A threonine on a helix of the target, a nuclear transport factor 2 family protein from Micrococcales, stood out as a polar spot among the valine and isoleucine side chains of the binding site. Nearby strands and acidic loops completed the surface, which the starting nanobody approached mainly through CDR3. All structures and outcomes here were computed with a structural model, so they are plausible predictions that no experiment has confirmed.

Target sequence: MTTAQRAVPGGTFAGQYHCCMDRAARIARFIDRQYVSDEGDVRQNVESLFAADLVYHTGEQTLSREDLVVIGTTVRATPQRSRYIEARDFEQQGDVVRWRLSAHLPATDSEDEDLHQESVVTALFGPDEKVIRVWSTPAA

Starting nanobody: QVQLQESGGGLVQAGGSLRLSCAASGSNIGNLRVTWYRQAPGKQREWVATMGPGDPTRYASSVEGRFTLSRDNAKNTVYLQMNSLKPEDTAVYYCNLKLALFKYWGQGTQVTVSS

The predicted pose of the binder on its target:
Amino acid sequence: MTTAQRAVPGGTFAGQYHCCMDRAARIARFIDRQYVSDEGDVRQNVESLFAADLVYHTGEQTLSREDLVVIGTTVRATPQRSRYIEARDFEQQGDVVRWRLSAHLPATDSEDEDLHQESVVTALFGPDEKVIRVWSTPAA
Amino acid sequence: QVQLQESGGGLVQAGGSLRLSCAASGSNIGNLRVTWYRQAPGKQREWVATMGPGDPTRYASSVEGRFTLSRDNAKNTVYLQMNSLKPEDTAVYYCNLKLALFKYWGQGTQVTVSS
């Protein structure tokens, strides 16, 4: 009798899913959990994907991993239904993943305009399967 | 949660001095751009001074030579020393921190300079 159908239970991954835990999928999951669905702890999400020695270039600033925790906390304080955040057009070549990010977030102060971002983002993975560098540049 | 709290405002005679403080929590200000603005009644918010990483501190021409911006990273606090105050310096003074695209504001502290 075959055990090839095993897997165990009904449509389970072990025998039937094509698991695509690739680097692009990890980034897409992080963006969704951190900024869209508000799932998981802000710090744990960041530390799960980004290395402690992360350098994140935005053109005007160089951000650390700790700065990403602060940004995540700030986004979580805005109403979920007023946000628009979309990551798309992922391309992966080895240790490098590139994608487009569209974001609109409500202003946090009456003297400020809403935040709009259209950017191309590139991430470099290091030897521990964590992101060690990011470059974000404006698009359009 | 980043919070900024200004303090040190008050009533002072022309020619006097005040030191404003902006204490931050929830973010380390040592590597960040910090800006003071002020707003007098009926006027638009006016830039006063900016301290940023890698750049010289800059001042509005109306306050240059009289105001000095400094920071104490151990206390996570920025200071605006205001000397030779004039009645036209009367305003609510706001501290602002910029991280990436996000701006964080304090509640403001009132400075009133009487003649």

Residues are numbered sequentially along each chain, not by an antibody scheme. Each trial was compared with the template, the best design up to that point.

## Trial 1: L99I

The CDR3 substitution L99I was predicted to be harmless, and the template stayed as it was. Isoleucine kept leucine's contacts with target Val70 and Ile71 but lost Asp67, while binder Ser27 left target Val70. Either aliphatic shape seemed to suit this helix.

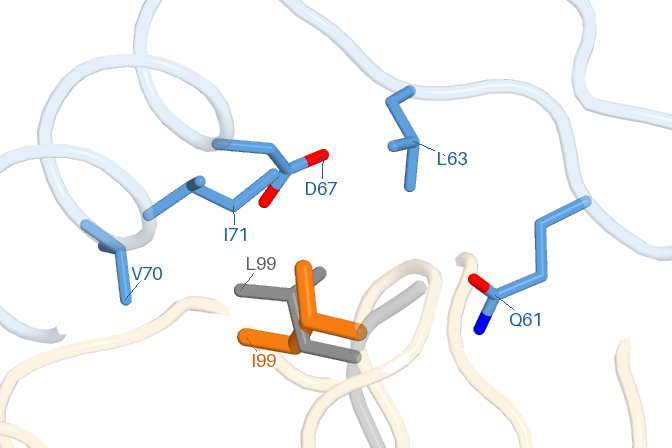
L99I near target Asp67, Val70 and Ile71, with the old side chain gray, the new one orange and target residues blue. Only one of the repeated predictions is pictured each time, with dashes for its possible hydrogen bonds; the text goes by what most predictions agree on, which may be fewer bonds.

## Trial 2: L101E

With L101E in CDR3, the design ranked better and became the template. Leucine had rested against target Gln117, whereas glutamate lay against Leu115. Binder Pro53 and Trp105 gained contacts with target Glu60 and Glu111, respectively, although binder Asp55 came near the like charge of Glu60. The benefit may have come from this wider adjustment.

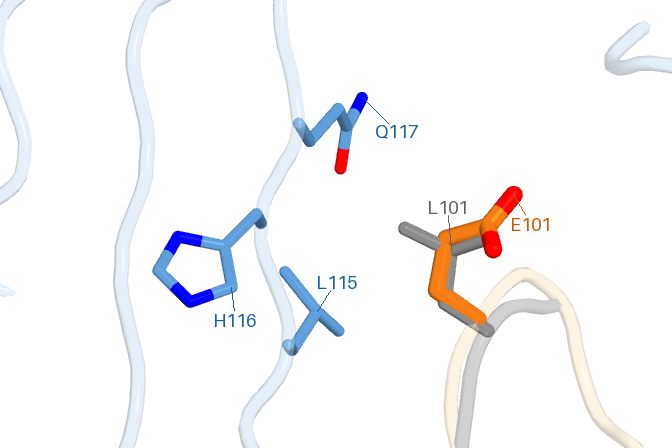
L101E beside target Leu115, His116 and Gln117.

## Trial 3: E101P

E101P ranked far worse. Proline still met target Leu115, but binder Pro53 and Asp55 moved away from target Glu60, and binder Lys103 lost target Asp112. Proline's rigid backbone may have distorted CDR3.

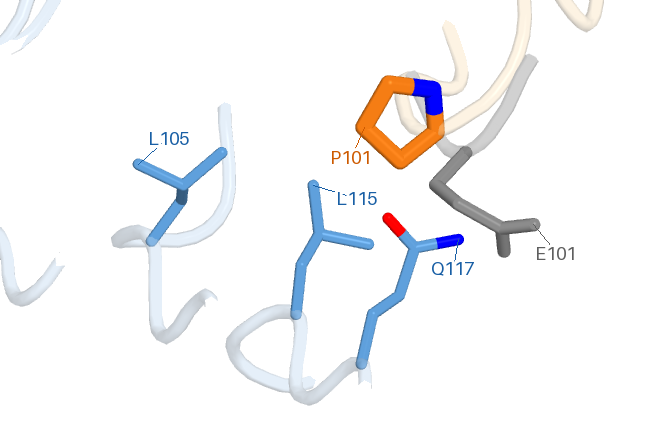
E101P with target Leu105, Leu115 and Gln117.

## Trial 4: R33N

R33N in CDR1 left the ranking about level and was not kept. A salt bridge to target Glu60 gave way to a glancing contact with Gln61, and binder Pro53 and Trp105 lost target Glu60 and Glu111. A new hydrogen bond from binder Asn31 to target Asp67 may have compensated.

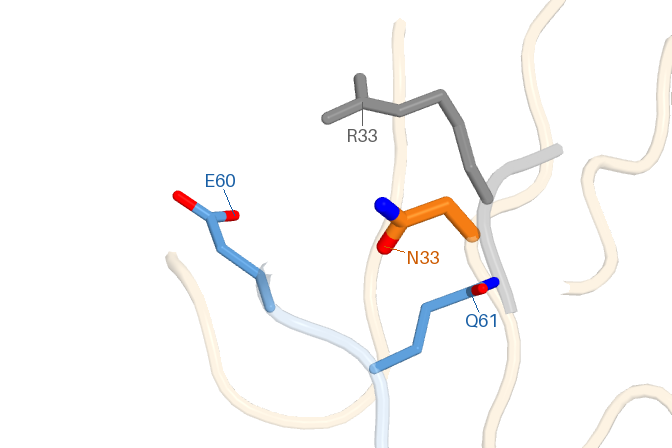
R33N near target Glu60 and Gln61.

## Trial 5: S27D+N31Y+L32V

S27D+N31Y+L32V, all in CDR1, was predicted to be very harmful. The nanobody could no longer be placed reliably. In the template, its Asn31 had hydrogen-bonded to the backbone of target Thr62, its Ser27 had grazed target Asp67, and its Leu32 had brushed target Gln61 and Leu63. A lost hydrogen bond or repulsion between aspartates was plausible, but the effects could not be separated.

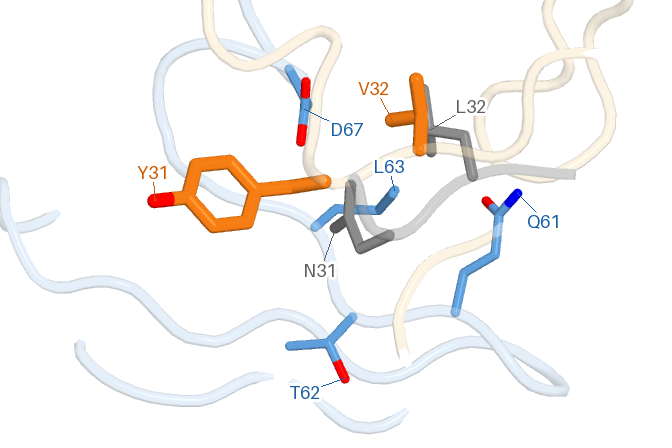
N31Y and L32V with target Gln61, Thr62, Leu63 and Asp67.

## Trial 6: G26W

G26W in CDR1 made little difference to the ranking and was not carried forward. Tryptophan leaned on target Val70, which glycine had scarcely reached, and binder Ser27 gained a hydrogen bond to target Asp67. The contacts did not explain why these additions brought no benefit.

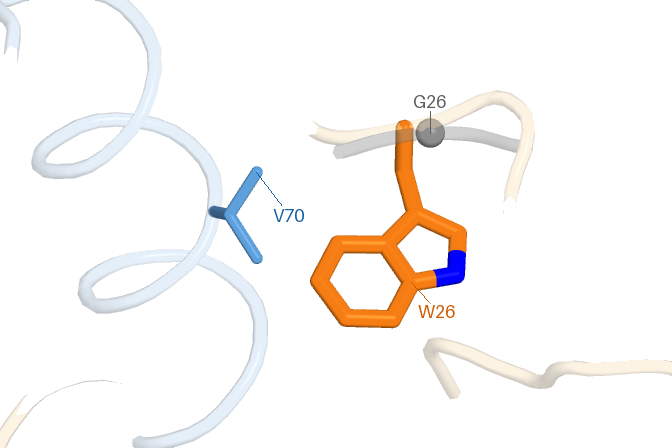
G26W beside target Val70.

## Trial 7: L32S+L99K+Y104H

The design carrying L32S+L99K+Y104H ranked far lower. It yielded no dependable bound arrangement. Binder Leu32 had been marginal, but Leu99 had covered target Leu63, Asp67, Val70 and Ile71, and binder Tyr104 had hydrogen-bonded to target Thr74. Lysine's charge probably suited that largely nonpolar patch poorly, though any of the substitutions could have contributed.

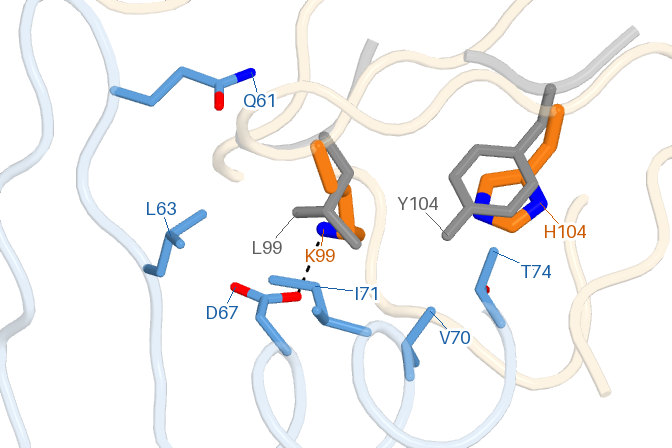
L99K and Y104H near target Leu63, Asp67, Val70, Ile71 and Thr74.

## Trial 8: L32I+R33V+L99V

The modelled interaction got weaker with L32I+R33V+L99V. Binder Ile32 skimmed target Asp67 instead of Gln61 and Leu63, and binder Val33 gave up the salt bridge to target Glu60. The shorter Val99 held target Asp67 and Ile71 but not Leu63 or Val70. Binder Pro53 also left Glu60, and binder Lys98 lost a backbone hydrogen bond to target Gln61. These losses may have added up.

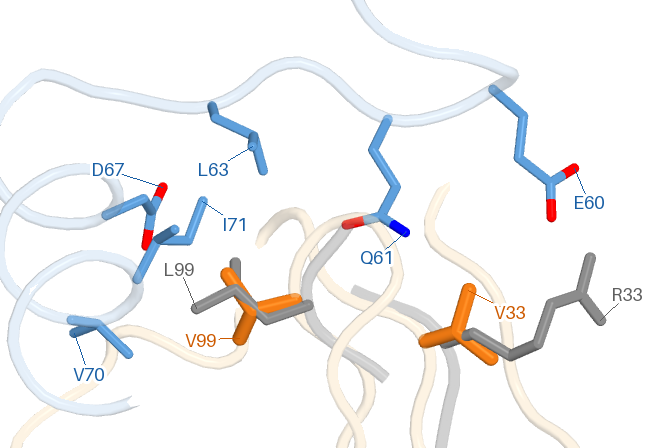
L99V and R33V with target Glu60, Gln61, Asp67 and Ile71.

## Trial 9: A100Q

A100Q in CDR3 was predicted to be harmful. Glutamine preserved the backbone hydrogen bond to target Gln61 and reached Ile71, but binder Pro53 and Trp105 lost target Glu60 and Glu111. Accommodating the longer side chain may have shifted the nanobody.

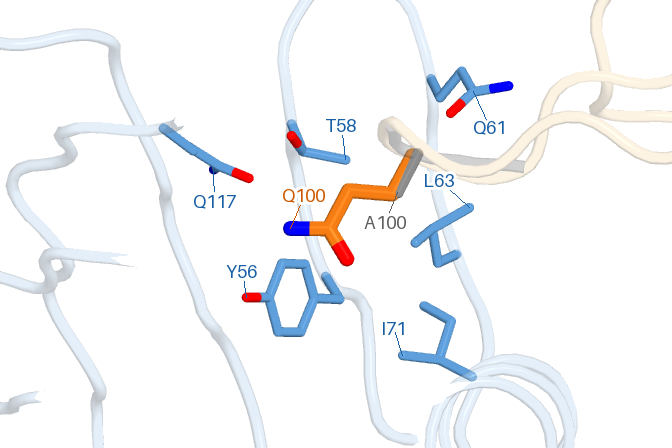
A100Q among target Tyr56, Thr58, Gln61, Leu63 and Ile71.

## Trial 10: Y104N

Y104N in CDR3 ranked far below the template. Tyrosine had both lain against target Thr74 and hydrogen-bonded to it, and with asparagine the model found no trustworthy placement. The replacement, although polar, was probably too short to do both jobs.

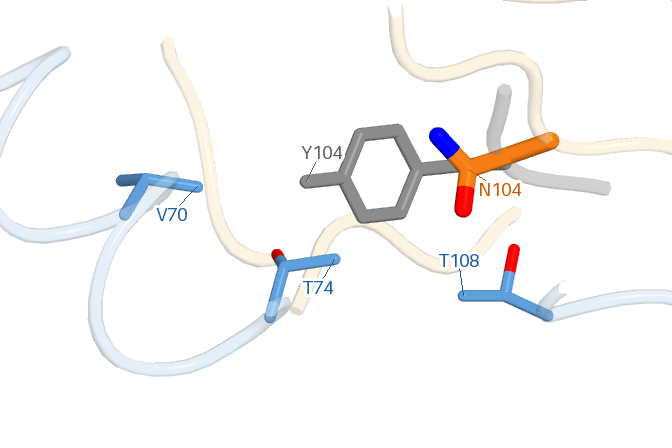
Y104N near target Val70, Thr74 and Thr108.

## Trial 11: N31F

After N31F in CDR1, the modelled interaction became much weaker. Phenylalanine only brushed target Gln61 and Thr62, losing asparagine's hydrogen bond to the Thr62 backbone, and binder Trp105 left target Glu111. Binder Val2 gained contact with target Val70, and binder Ser27 a hydrogen bond to target Asp67, but these apparently could not replace the polar link.

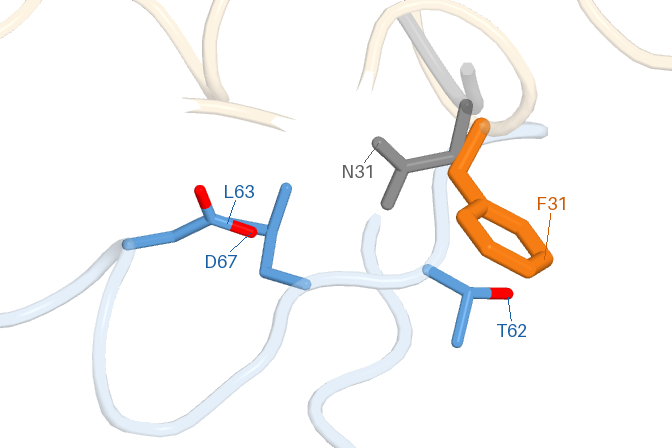
N31F beside target Thr62, Leu63 and Asp67.

## Trial 12: L32H+L99I+K103H

L32H+L99I+K103H ranked higher, and all three substitutions entered the template. Binder His32 formed a hydrogen bond to target Asp67, where leucine had made only faint strand contacts. Binder Ile99 retained target Asp67 and Ile71 but not Leu63 or Val70, and binder His103 met target Asp112 more lightly than lysine had.

Binder Pro53 lost target Glu60, and binder Lys98 its backbone bond to target Gln61, but binder Asp55 also withdrew from Glu60's like charge. That relief and the new hydrogen bond could explain the gain. L99I had been neutral on an earlier template, and neither histidine was tested alone.

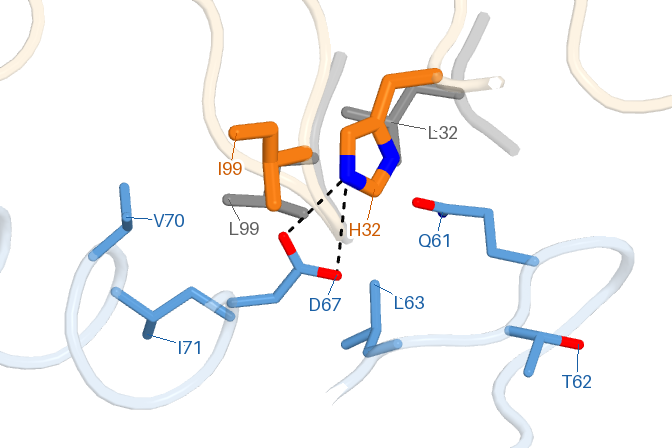
L99I and L32H with target Gln61, Leu63, Asp67, Val70 and Ile71.

## Trial 13: E101M

With E101M, the design ranked worse. Methionine kept target Leu115 and added Gln117, so the contacts alone did not explain the decline. Since leucine had also ranked below glutamate, this position may favor a polar or charged side chain.

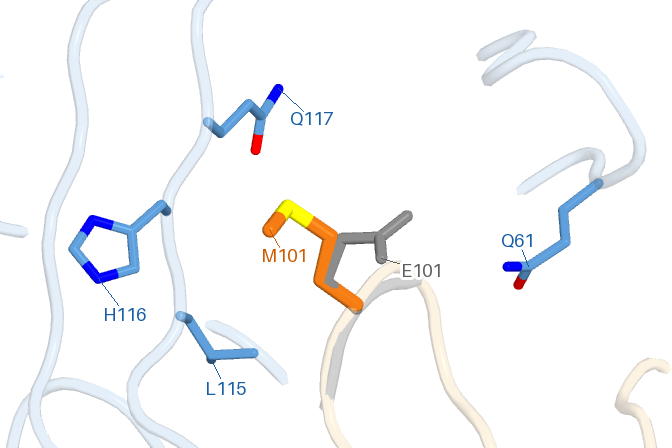
E101M near target Gln61, Leu115, His116 and Gln117.

## Trial 14: A100G

A100G was predicted to be helpful and joined the template. The backbone hydrogen bond to target Gln61 persisted, and no new contact accounted for the gain. Glycine may have eased crowding or backbone strain, consistent with the poorer result for glutamine.

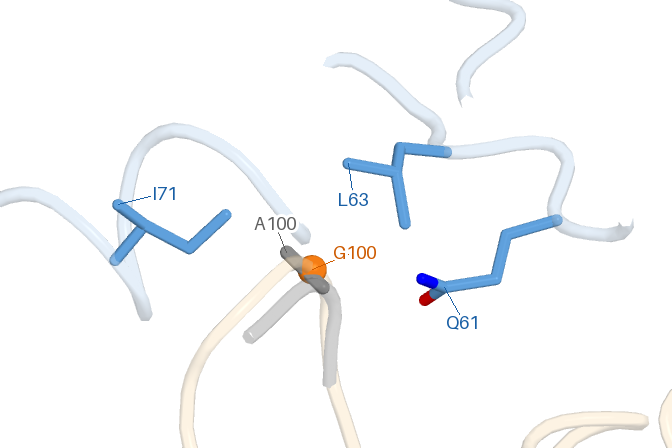
A100G beside target Gln61, Leu63 and Ile71.

## Trial 15: Y104M

Y104M made the modelled interaction far weaker. Methionine still lay against target Thr74 but lacked tyrosine's hydrogen bond. Together with Y104N, this suggested that neither nonpolar contact nor a small polar group was enough.

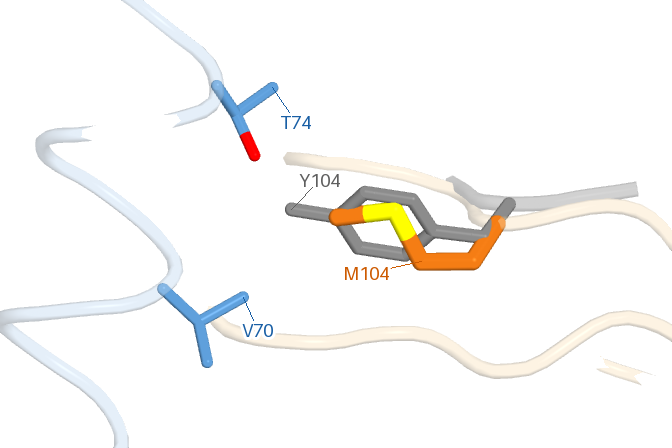
Y104M with target Val70 and Thr74.

## Trial 16: S27T+G100S+Y104F

S27T+G100S+Y104F ranked far worse. The nanobody sat differently, with its Thr27 away from target Val70. Its Ser100 lost the backbone bond to target Gln61 and merely grazed Tyr56, Thr58, Leu63 and Ile71. Binder Phe104 met target Thr74, Val75 and Leu105 without a hydrogen bond. Both the missing hydroxyl and the added bulk at position 100 were plausible causes, but neither was isolated.

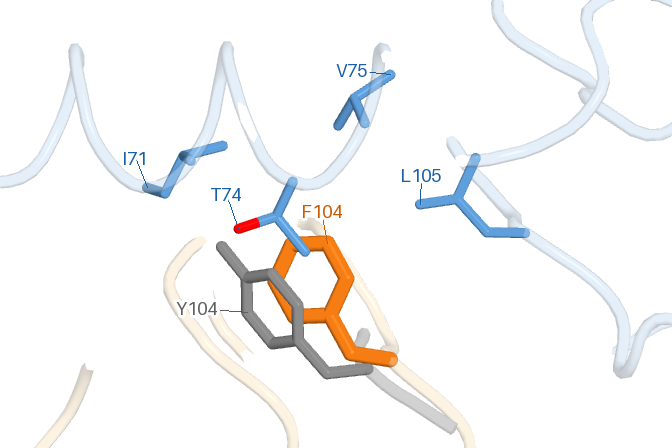
Y104F near target Ile71, Thr74, Val75 and Leu105, with the old binder laid onto the new pose.

## The resulting design

The best design came from trial 14 and carried L32H+L99I+A100G+L101E+K103H. It ranked far better than the starting nanobody, and its interface was predicted with confidence.

Final sequence: QVQLQESGGGLVQAGGSLRLSCAASGSNIGNHRVTWYRQAPGKQREWVATMGPGDPTRYASSVEGRFTLSRDNAKNTVYLQMNSLKPEDTAVYYCNLKIGEFHYWGQGTQVTVSS

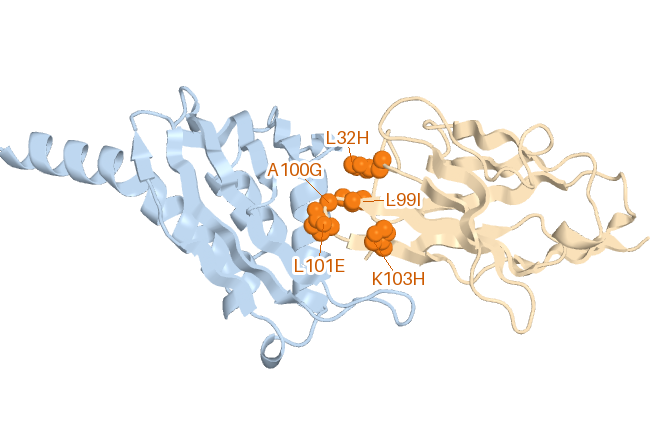
The whole final complex, with the target pale blue, the binder pale orange and side chains that differ from the start as orange spheres.

## What the target wants

The predictions favored a CDR3 with tyrosine at 104, resting against target Thr74 and hydrogen-bonding to it. They also favored leucine or isoleucine at 99 against target Ile71, glycine at 100 with its backbone bonded to target Gln61, and glutamate at 101 beside target Leu115. Binder Phe102 covered target Ile71, Thr74, Val75 and Leu115, while framework Trp105 met the target's acidic Asp109, Glu111 and Asp112, though neither binder residue was varied.

In CDR1, the predictions favored asparagine at 31 and, as part of a combined change, histidine at 32 facing target Asp67. They disfavored replacing binder Tyr104, an aromatic residue at 31, a larger side chain at 100, and proline or methionine at 101. Extra contact from a bigger side chain was not in itself enough to improve predicted binding.